# Designing a minibinder for a bacterial peptidase A2 domain

A lone tryptophan, flanked by a threonine and a proline, marks the binding site on the target, a bacterial peptidase A2 domain-containing protein. All the structures and binding effects described here are computed predictions, not measurements.

Target sequence: MTSMGLFRVSAHLTGPTGQNETVELLVDTGATFLVVPRALAERLELRPTRMCPIQTAGGRKETWPLAEVRLRLDGQEVTTPCLIAAEGPALLGAVALESLLLAADPVARRLVPVEGFVGSSPPRSPVHRAA

Starting binder: QPLSKEDMEKIIDFFRNSEQGKEFFRDMFPEMSDKEKKDLLENSTDKEFEEFLEKYWEEYPEQAKNAEVLVSMIAKQQ

Modelled complex:
Amino acid sequence: MTSMGLFRVSAHLTGPTGQNETVELLVDTGATFLVVPRALAERLELRPTRMCPIQTAGGRKETWPLAEVRLRLDGQEVTTPCLIAAEGPALLGAVALESLLLAADPVARRLVPVEGFVGSSPPRSPVHRAA
Amino acid sequence: QPLSKEDMEKIIDFFRNSEQGKEFFRDMFPEMSDKEKKDLLENSTDKEFEEFLEKYWEEYPEQAKNAEVLVSMIAKQQ
Repeated sequence: MTSMGLFRVSAHLTGPTGQNETVELLVDTGATFLVVPRALAERLELRPTRMCPIQTAGGRKETWPLAEVRLRLDGQEVTTPCLIAAEGPALLGAVALESLLLAADPVARRLVPVEGFVGSSPPRSPVHRAA
Repeated sequence: QPLSKEDMEKIIDFFRNSEQGKEFFRDMFPEMSDKEKKDLLENSTDKEFEEFLEKYWEEYPEQAKNAEVLVSMIAKQQ
């Protein structure tokens, strides 16, 4: 159970050889990619394709293995890039959420549908400014 | 954790003799220049390459953890 506006969702991950698991993902929109811990990546037989540059929360620049995984969540399924972490929880990041057309509602602690955009300037909600 | 002798040999072969391995190697060691990486891949013995990996693991422990994840998964796939 998360606190401080983070929350968990149940999702189904399938690796390239058909190995699959239902897992709890911590929804973290501060993370760019889906993050899969090493033990889970090994069980799913994920295949790293490159080392991806990332910046840690502490500001250190590192490179982490990047793979792809099939993600099913909320009735939808996409193949999405994922980082393989040496340690820590599985995270659901911004790229995977956008590919599923979902946004996080941290107050209600759930994912909500959004619309996709095509074009150079997506539509925006009206801006309300305090003056 | 040190790799077994067999796993180390697989890793050296992967990095030096496959195009995917060479790309991984270039990205695994962001602190090295491209010339140094190329020289190590092309002009070192397997023993020198192994000694480089051991020294790197000591000098850059955080990136070494990330590299170890990759190395372990490659070793299991071969």

The binder meets the site mainly through its fifth helix, with support from its second. Each mutant is compared with the parent, the best design so far. Mutations are always in the binder.

## Along the fifth helix

Q: What does E68Y do?

A: It is expected to hurt, and the parent stays. Binder Glu68 only grazes target Arg38, whereas tyrosine rests against it. The added contact may not make up for losing a negative charge beside the arginine.

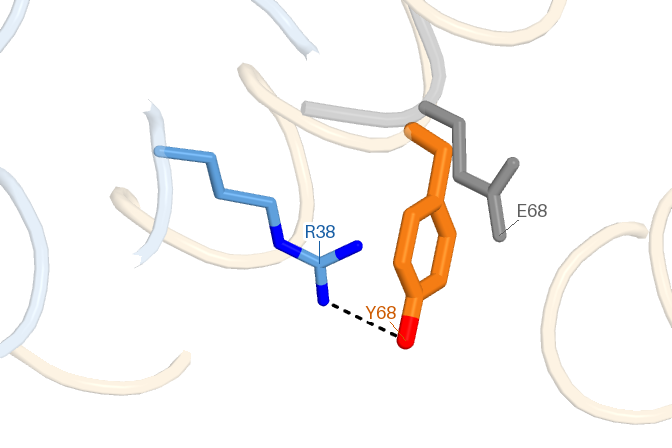
E68Y beside target Arg38, with the old side chain in gray, the new one in orange and target residues in blue. Each close-up shows one of several predicted models, with close polar atoms joined by dashes; the text counts only contacts that most of the models share.

Q: How does E62Q/L70A fare?

A: The pair is expected to help and becomes the parent. Binder Glu62 lies against target Arg60 but close to the target's own Glu62; neutral glutamine contacts that glutamate without a like charge. Binder Leu70 touches target Pro48, Met51 and Pro65, while alanine keeps only Pro65, and binder Ile74 now reaches Pro48. Less repulsion, a closer fit or both could be responsible.

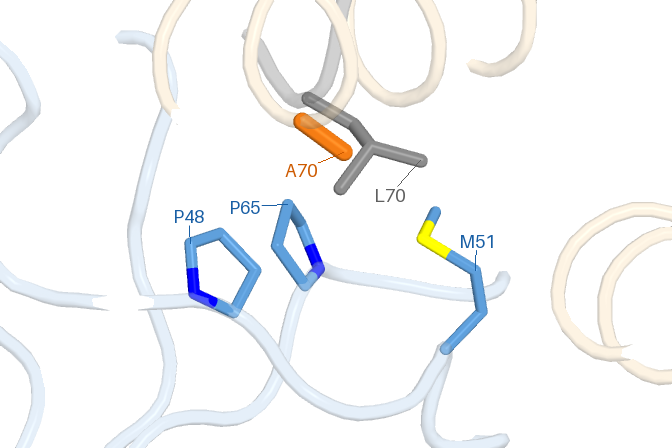
L70A with target Pro48, Met51 and Pro65.

Q: What happens with A70D?

A: It is expected to hurt badly and is dropped. Binder Ala70 sits against target Pro65, but with aspartate the model finds no reliable binding arrangement. Burying a charge on this nonpolar patch is probably costly.

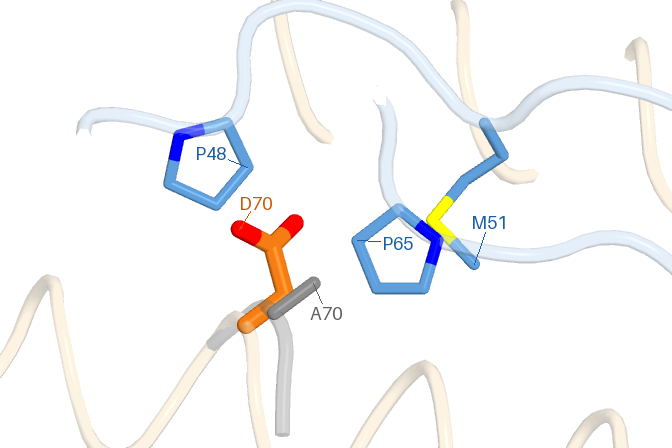
A70D laid onto the parent's pose, with target Pro48, Met51 and Pro65.

Q: What about Q63H?

A: This mutation is expected to hurt, so glutamine stays. Binder Gln63 touches target Glu62 and hydrogen-bonds to both the backbone and side chain of target Thr63. Histidine merely brushes target Lys61, Glu62 and Thr63, suggesting that its ring cannot preserve a bond to this strand.

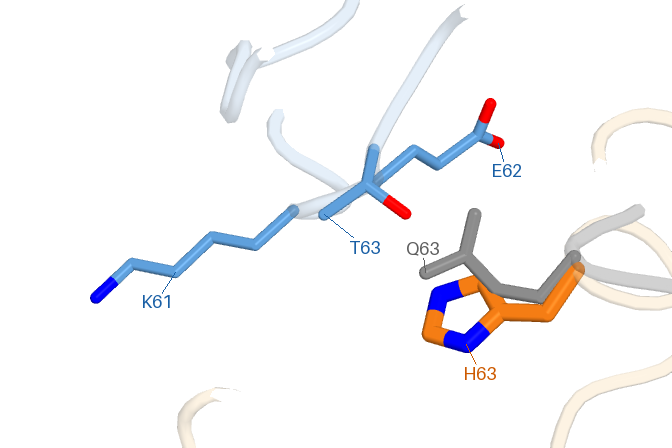
Q63H beside target Lys61, Glu62 and Thr63.

Q: What comes of K65D/S72Y?

A: Together they are expected to hurt greatly, and neither is kept. Binder Lys65 rests on target Ala86, despite the like charge of target Arg38 nearby; aspartate makes no lasting contact. Binder Ser72 skims Arg38, while tyrosine presses on it and on target Glu42. Binder Met73 loses target Ile84, so the ring may disturb neighboring packing, though either mutation could be at fault.

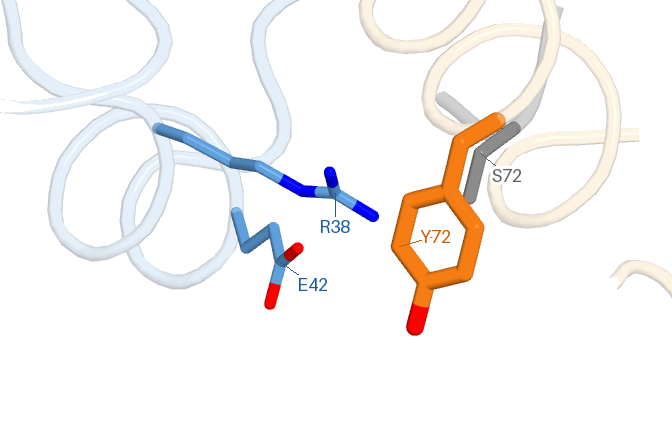
S72Y with target Arg38 and Glu42.

Q: How does Q62Y/M73D compare?

A: It is expected to hurt severely, and the parent stands. Binder Gln62 contacts target Glu62, and binder Met73 nestles among target Ala41, Glu42, Leu46, Pro48 and Ile84. The mutant has no dependable docking position. Aspartate in a largely nonpolar pocket is a likely cause, although the tyrosine may contribute.

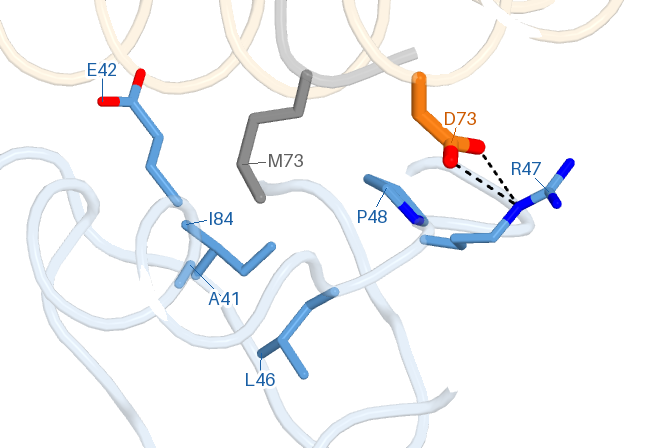
M73D with target Ala41, Glu42, Leu46, Arg47, Pro48 and Ile84.

Q: What is the effect of V69I?

A: Isoleucine is expected to help, making this the new parent. Binder Val69 touches target Arg38 and Ala86; isoleucine keeps both and adds target Pro65, although binder Lys65 leaves Ala86. One extra carbon seems to fill the available space better.

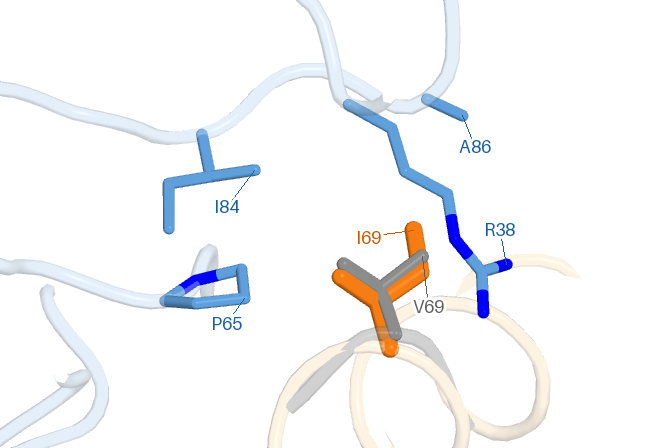
V69I with target Arg38, Pro65, Ile84 and Ala86.

## Around target Pro48 and the Arg38 helix

Q: What does F24P/I74V bring?

A: The combination is expected to hurt and is set aside. Phe24, in the binder's second helix, covers target Pro48, Thr49, Arg50 and Met51. Proline touches Arg50 and forms a backbone hydrogen bond with Met51. Binder Phe25 takes over much of the old surface, but binder Asp27 and Met28 lose Met51. Since Val74 still meets Pro48 as Ile74 does, distortion of the helix by proline is the likelier explanation.

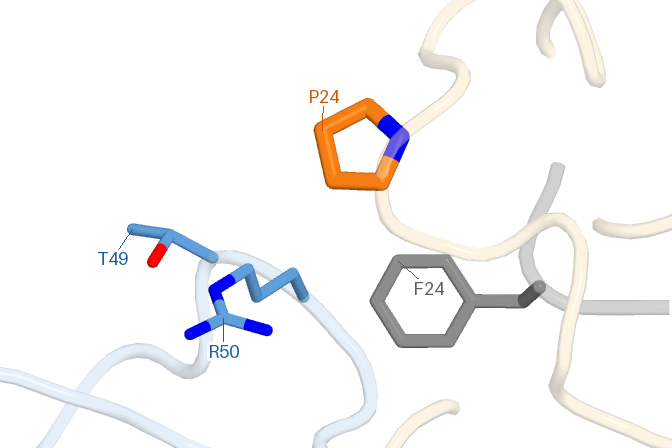
F24P with target Thr49 and Arg50, the old binder laid onto the new pose.

Q: And E68D/I69W?

A: These mutations are expected to hurt, so the parent is retained. Binder Glu68 forms a salt bridge with target Arg38 in this parent, which the shorter aspartate loses. Tryptophan keeps isoleucine's contacts with target Arg38 and Pro65, gives up Ala86, adds Ala41, Glu42, Pro48 and Ile84, and hydrogen-bonds to Glu42. Binder Met73 loses Ala41, so crowding or the missing salt bridge may outweigh the gains.

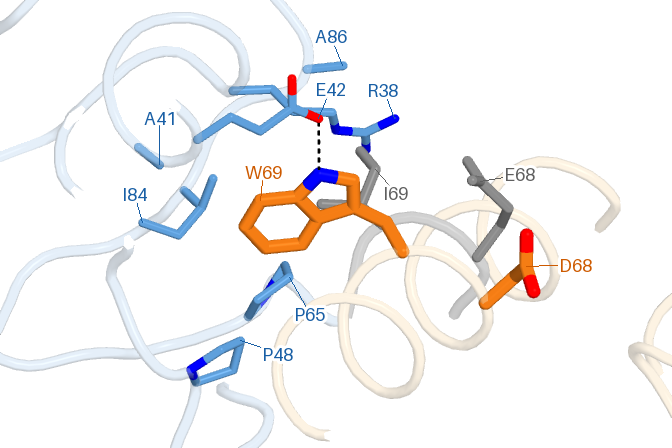
I69W and E68D with target Arg38, Ala41, Glu42, Pro48, Pro65, Ile84 and Ala86.

Q: Where does I74R/K76R lead?

A: The two arginines are expected to hurt and are not adopted. Binder Arg74 keeps isoleucine's contact with target Pro48 and adds a hydrogen bond to its backbone. However, binder Lys76 has a salt bridge with target Glu42, while Arg76 hardly reaches Glu42 or Glu45. Binder Gln77 also loses its bond to the backbone of target Leu46. Keeping the charge is apparently no guarantee of keeping the pairing.

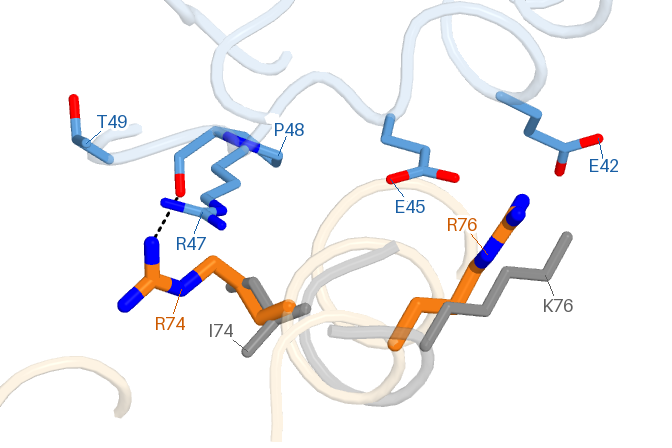
I74R and K76R with target Glu42, Glu45, Arg47, Pro48 and Thr49.

## The Thr63 strand and nearby contacts

Q: What follows from N66S/A67F?

A: This mutant is expected to hurt a great deal and is discarded. Serine preserves binder Asn66's hydrogen bond to the backbone of target Thr63 but loses its contact with target Trp64. At binder position 67, phenylalanine has no more hold on target Met51 than alanine's faint touch. Binder Asp27 also loses its bond to Met51, so lost packing and ill-fitting bulk may both matter.

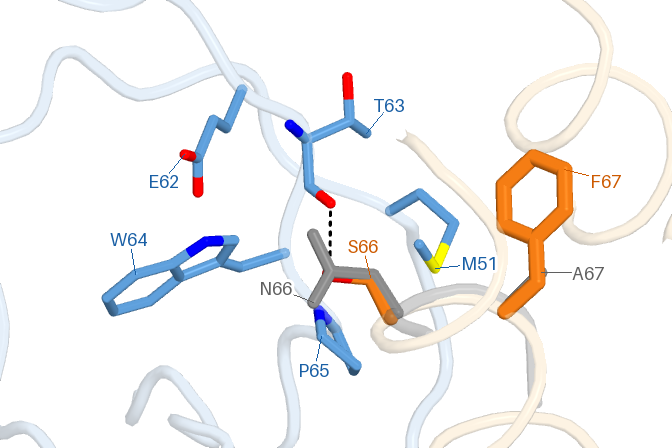
N66S and A67F with target Met51, Glu62, Thr63, Trp64 and Pro65.

Q: How does Q20L/Q63D turn out?

A: It is expected to help and takes over as parent. Binder position 20 only skirts target Pro48 and Thr49 with either side chain, and leucine also brushes Arg47. Binder Asp63 retains the hydrogen bond to target Thr63's backbone but sheds glutamine's other contacts with Glu62 and Thr63. Binder Ala70 gains target Pro48, while binder Ile69 loses target Pro65. These contacts do not clearly explain the improvement.

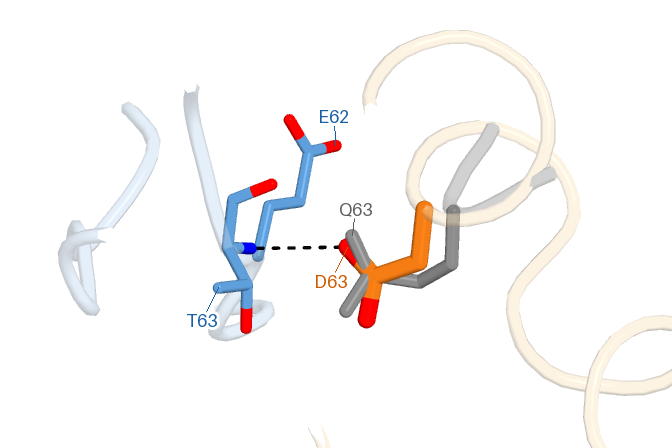
Q63D with target Glu62 and Thr63.

## The Met73 pocket and its rim

Q: What does D46P/I74V do?

A: It is expected to make no real difference, and the parent stays. Binder position 46, in the fourth helix, has no persistent target contact as aspartate or proline. Val74 only skims target Arg47 and Pro48, where Ile74 rests on Pro48. Small gains elsewhere, including binder Ala70 against target Met51, may compensate.

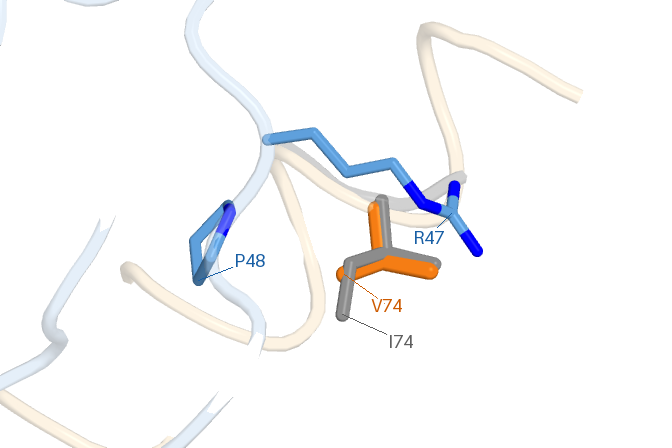
I74V beside target Arg47 and Pro48.

Q: What happens with Y60R/K76L?

A: The pair is expected to hurt sharply and is rejected. Tyr60, in a binder loop, lightly touches target Arg60, while binder Lys76 pairs with target Glu42. No trustworthy complex emerges for the mutant. Placing arginine near arginine and removing a salt bridge are both plausible causes.

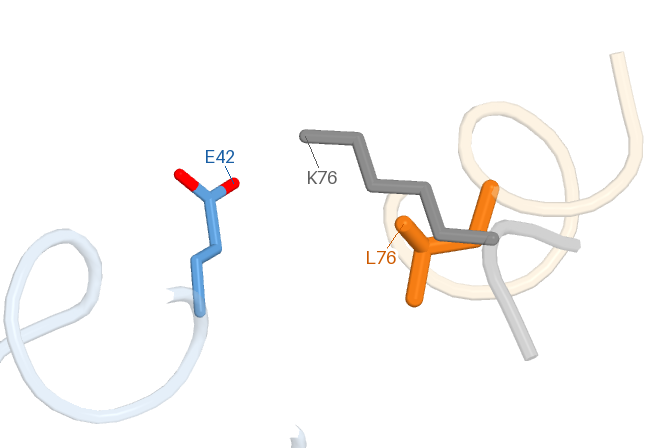
K76L laid onto the parent's pose, with target Glu42.

Q: What about M73L/I74V?

A: Predicted binding is essentially unchanged, so the parent remains. Binder Leu73 keeps methionine's contacts with target Ala41, Glu42, Pro48 and Ile84, missing only Leu46, and Val74 loosens the contact with Pro48. The pocket seems to accept another nonpolar side chain of similar size.

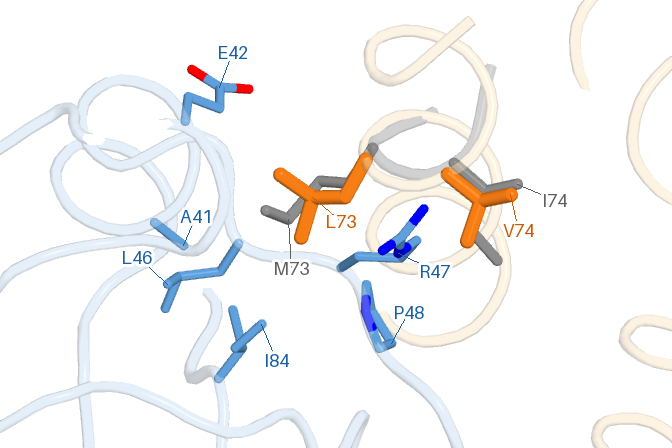
M73L and I74V with target Ala41, Glu42, Leu46, Arg47, Pro48 and Ile84.

Q: How does F24M/M73L fare?

A: It is expected neither to help nor to hurt, and is not carried forward. Binder Met24 covers target Pro48 through Met51 as phenylalanine does, and Leu73 again misses only Leu46. Binder Tyr56 gains a hydrogen bond and binder Asp63 a salt bridge, both with target Arg60, without net benefit. An aromatic ring appears optional at position 24.

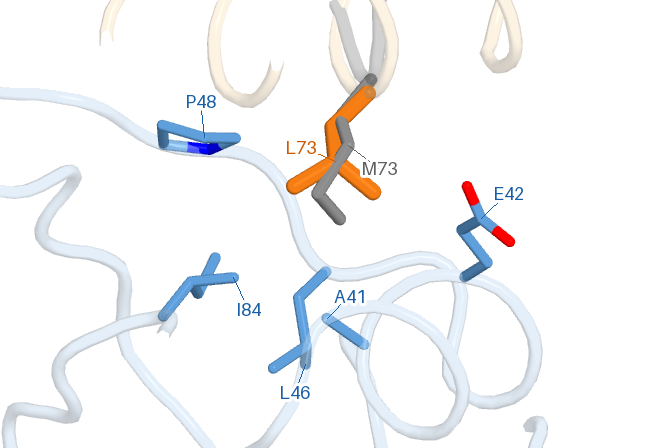
M73L with target Ala41, Glu42, Leu46, Pro48 and Ile84.

## What the target wants

The best design carries Q20L/E62Q/Q63D/V69I/L70A. Its modelled interface is confident, and it is expected to bind far better than the starting binder.

Final binder: QPLSKEDMEKIIDFFRNSELGKEFFRDMFPEMSDKEKKDLLENSTDKEFEEFLEKYWEEYPQDAKNAEIAVSMIAKQQ

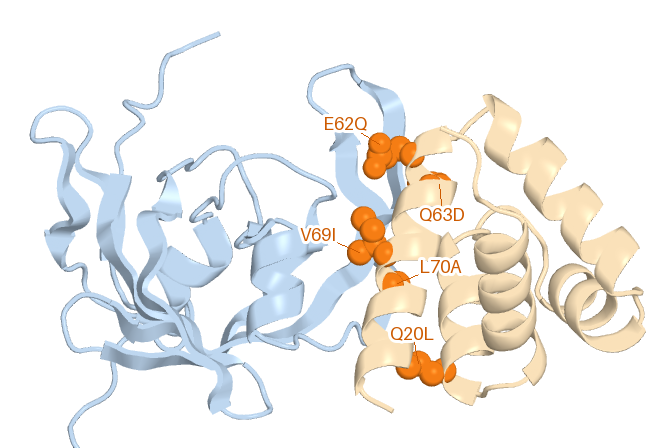
The final complex, with the target in pale blue, the binder in pale orange and side chains that differ from the start as orange spheres.

The predictions favor a closely fitted nonpolar core on the binder: isoleucine at 69 against target Arg38 and Ala86, alanine at 70 against the two prolines, and methionine or leucine at 73 in the pocket by target Ile84. Phenylalanine or methionine at 24 covers target Pro48 through Met51, with isoleucine or valine at 74 alongside.

Around that core, they favor binder Asp63 and Asn66 bonding to target Thr63's backbone, with Asn66 also against Trp64, and a neutral binder Gln62 facing target Glu62. Binder Glu68 and Lys76 supply salt bridges to target Arg38 and Glu42.

They argue against aspartate at binder position 70, histidine at 63 and tyrosine at 68. Less certainly, because these come in pairs of mutations, they disfavor aspartate at 73, proline at 24, replacing Lys76, and large rings at 67, 69 or 72. Extra contacts alone do not reliably improve predicted binding at this site.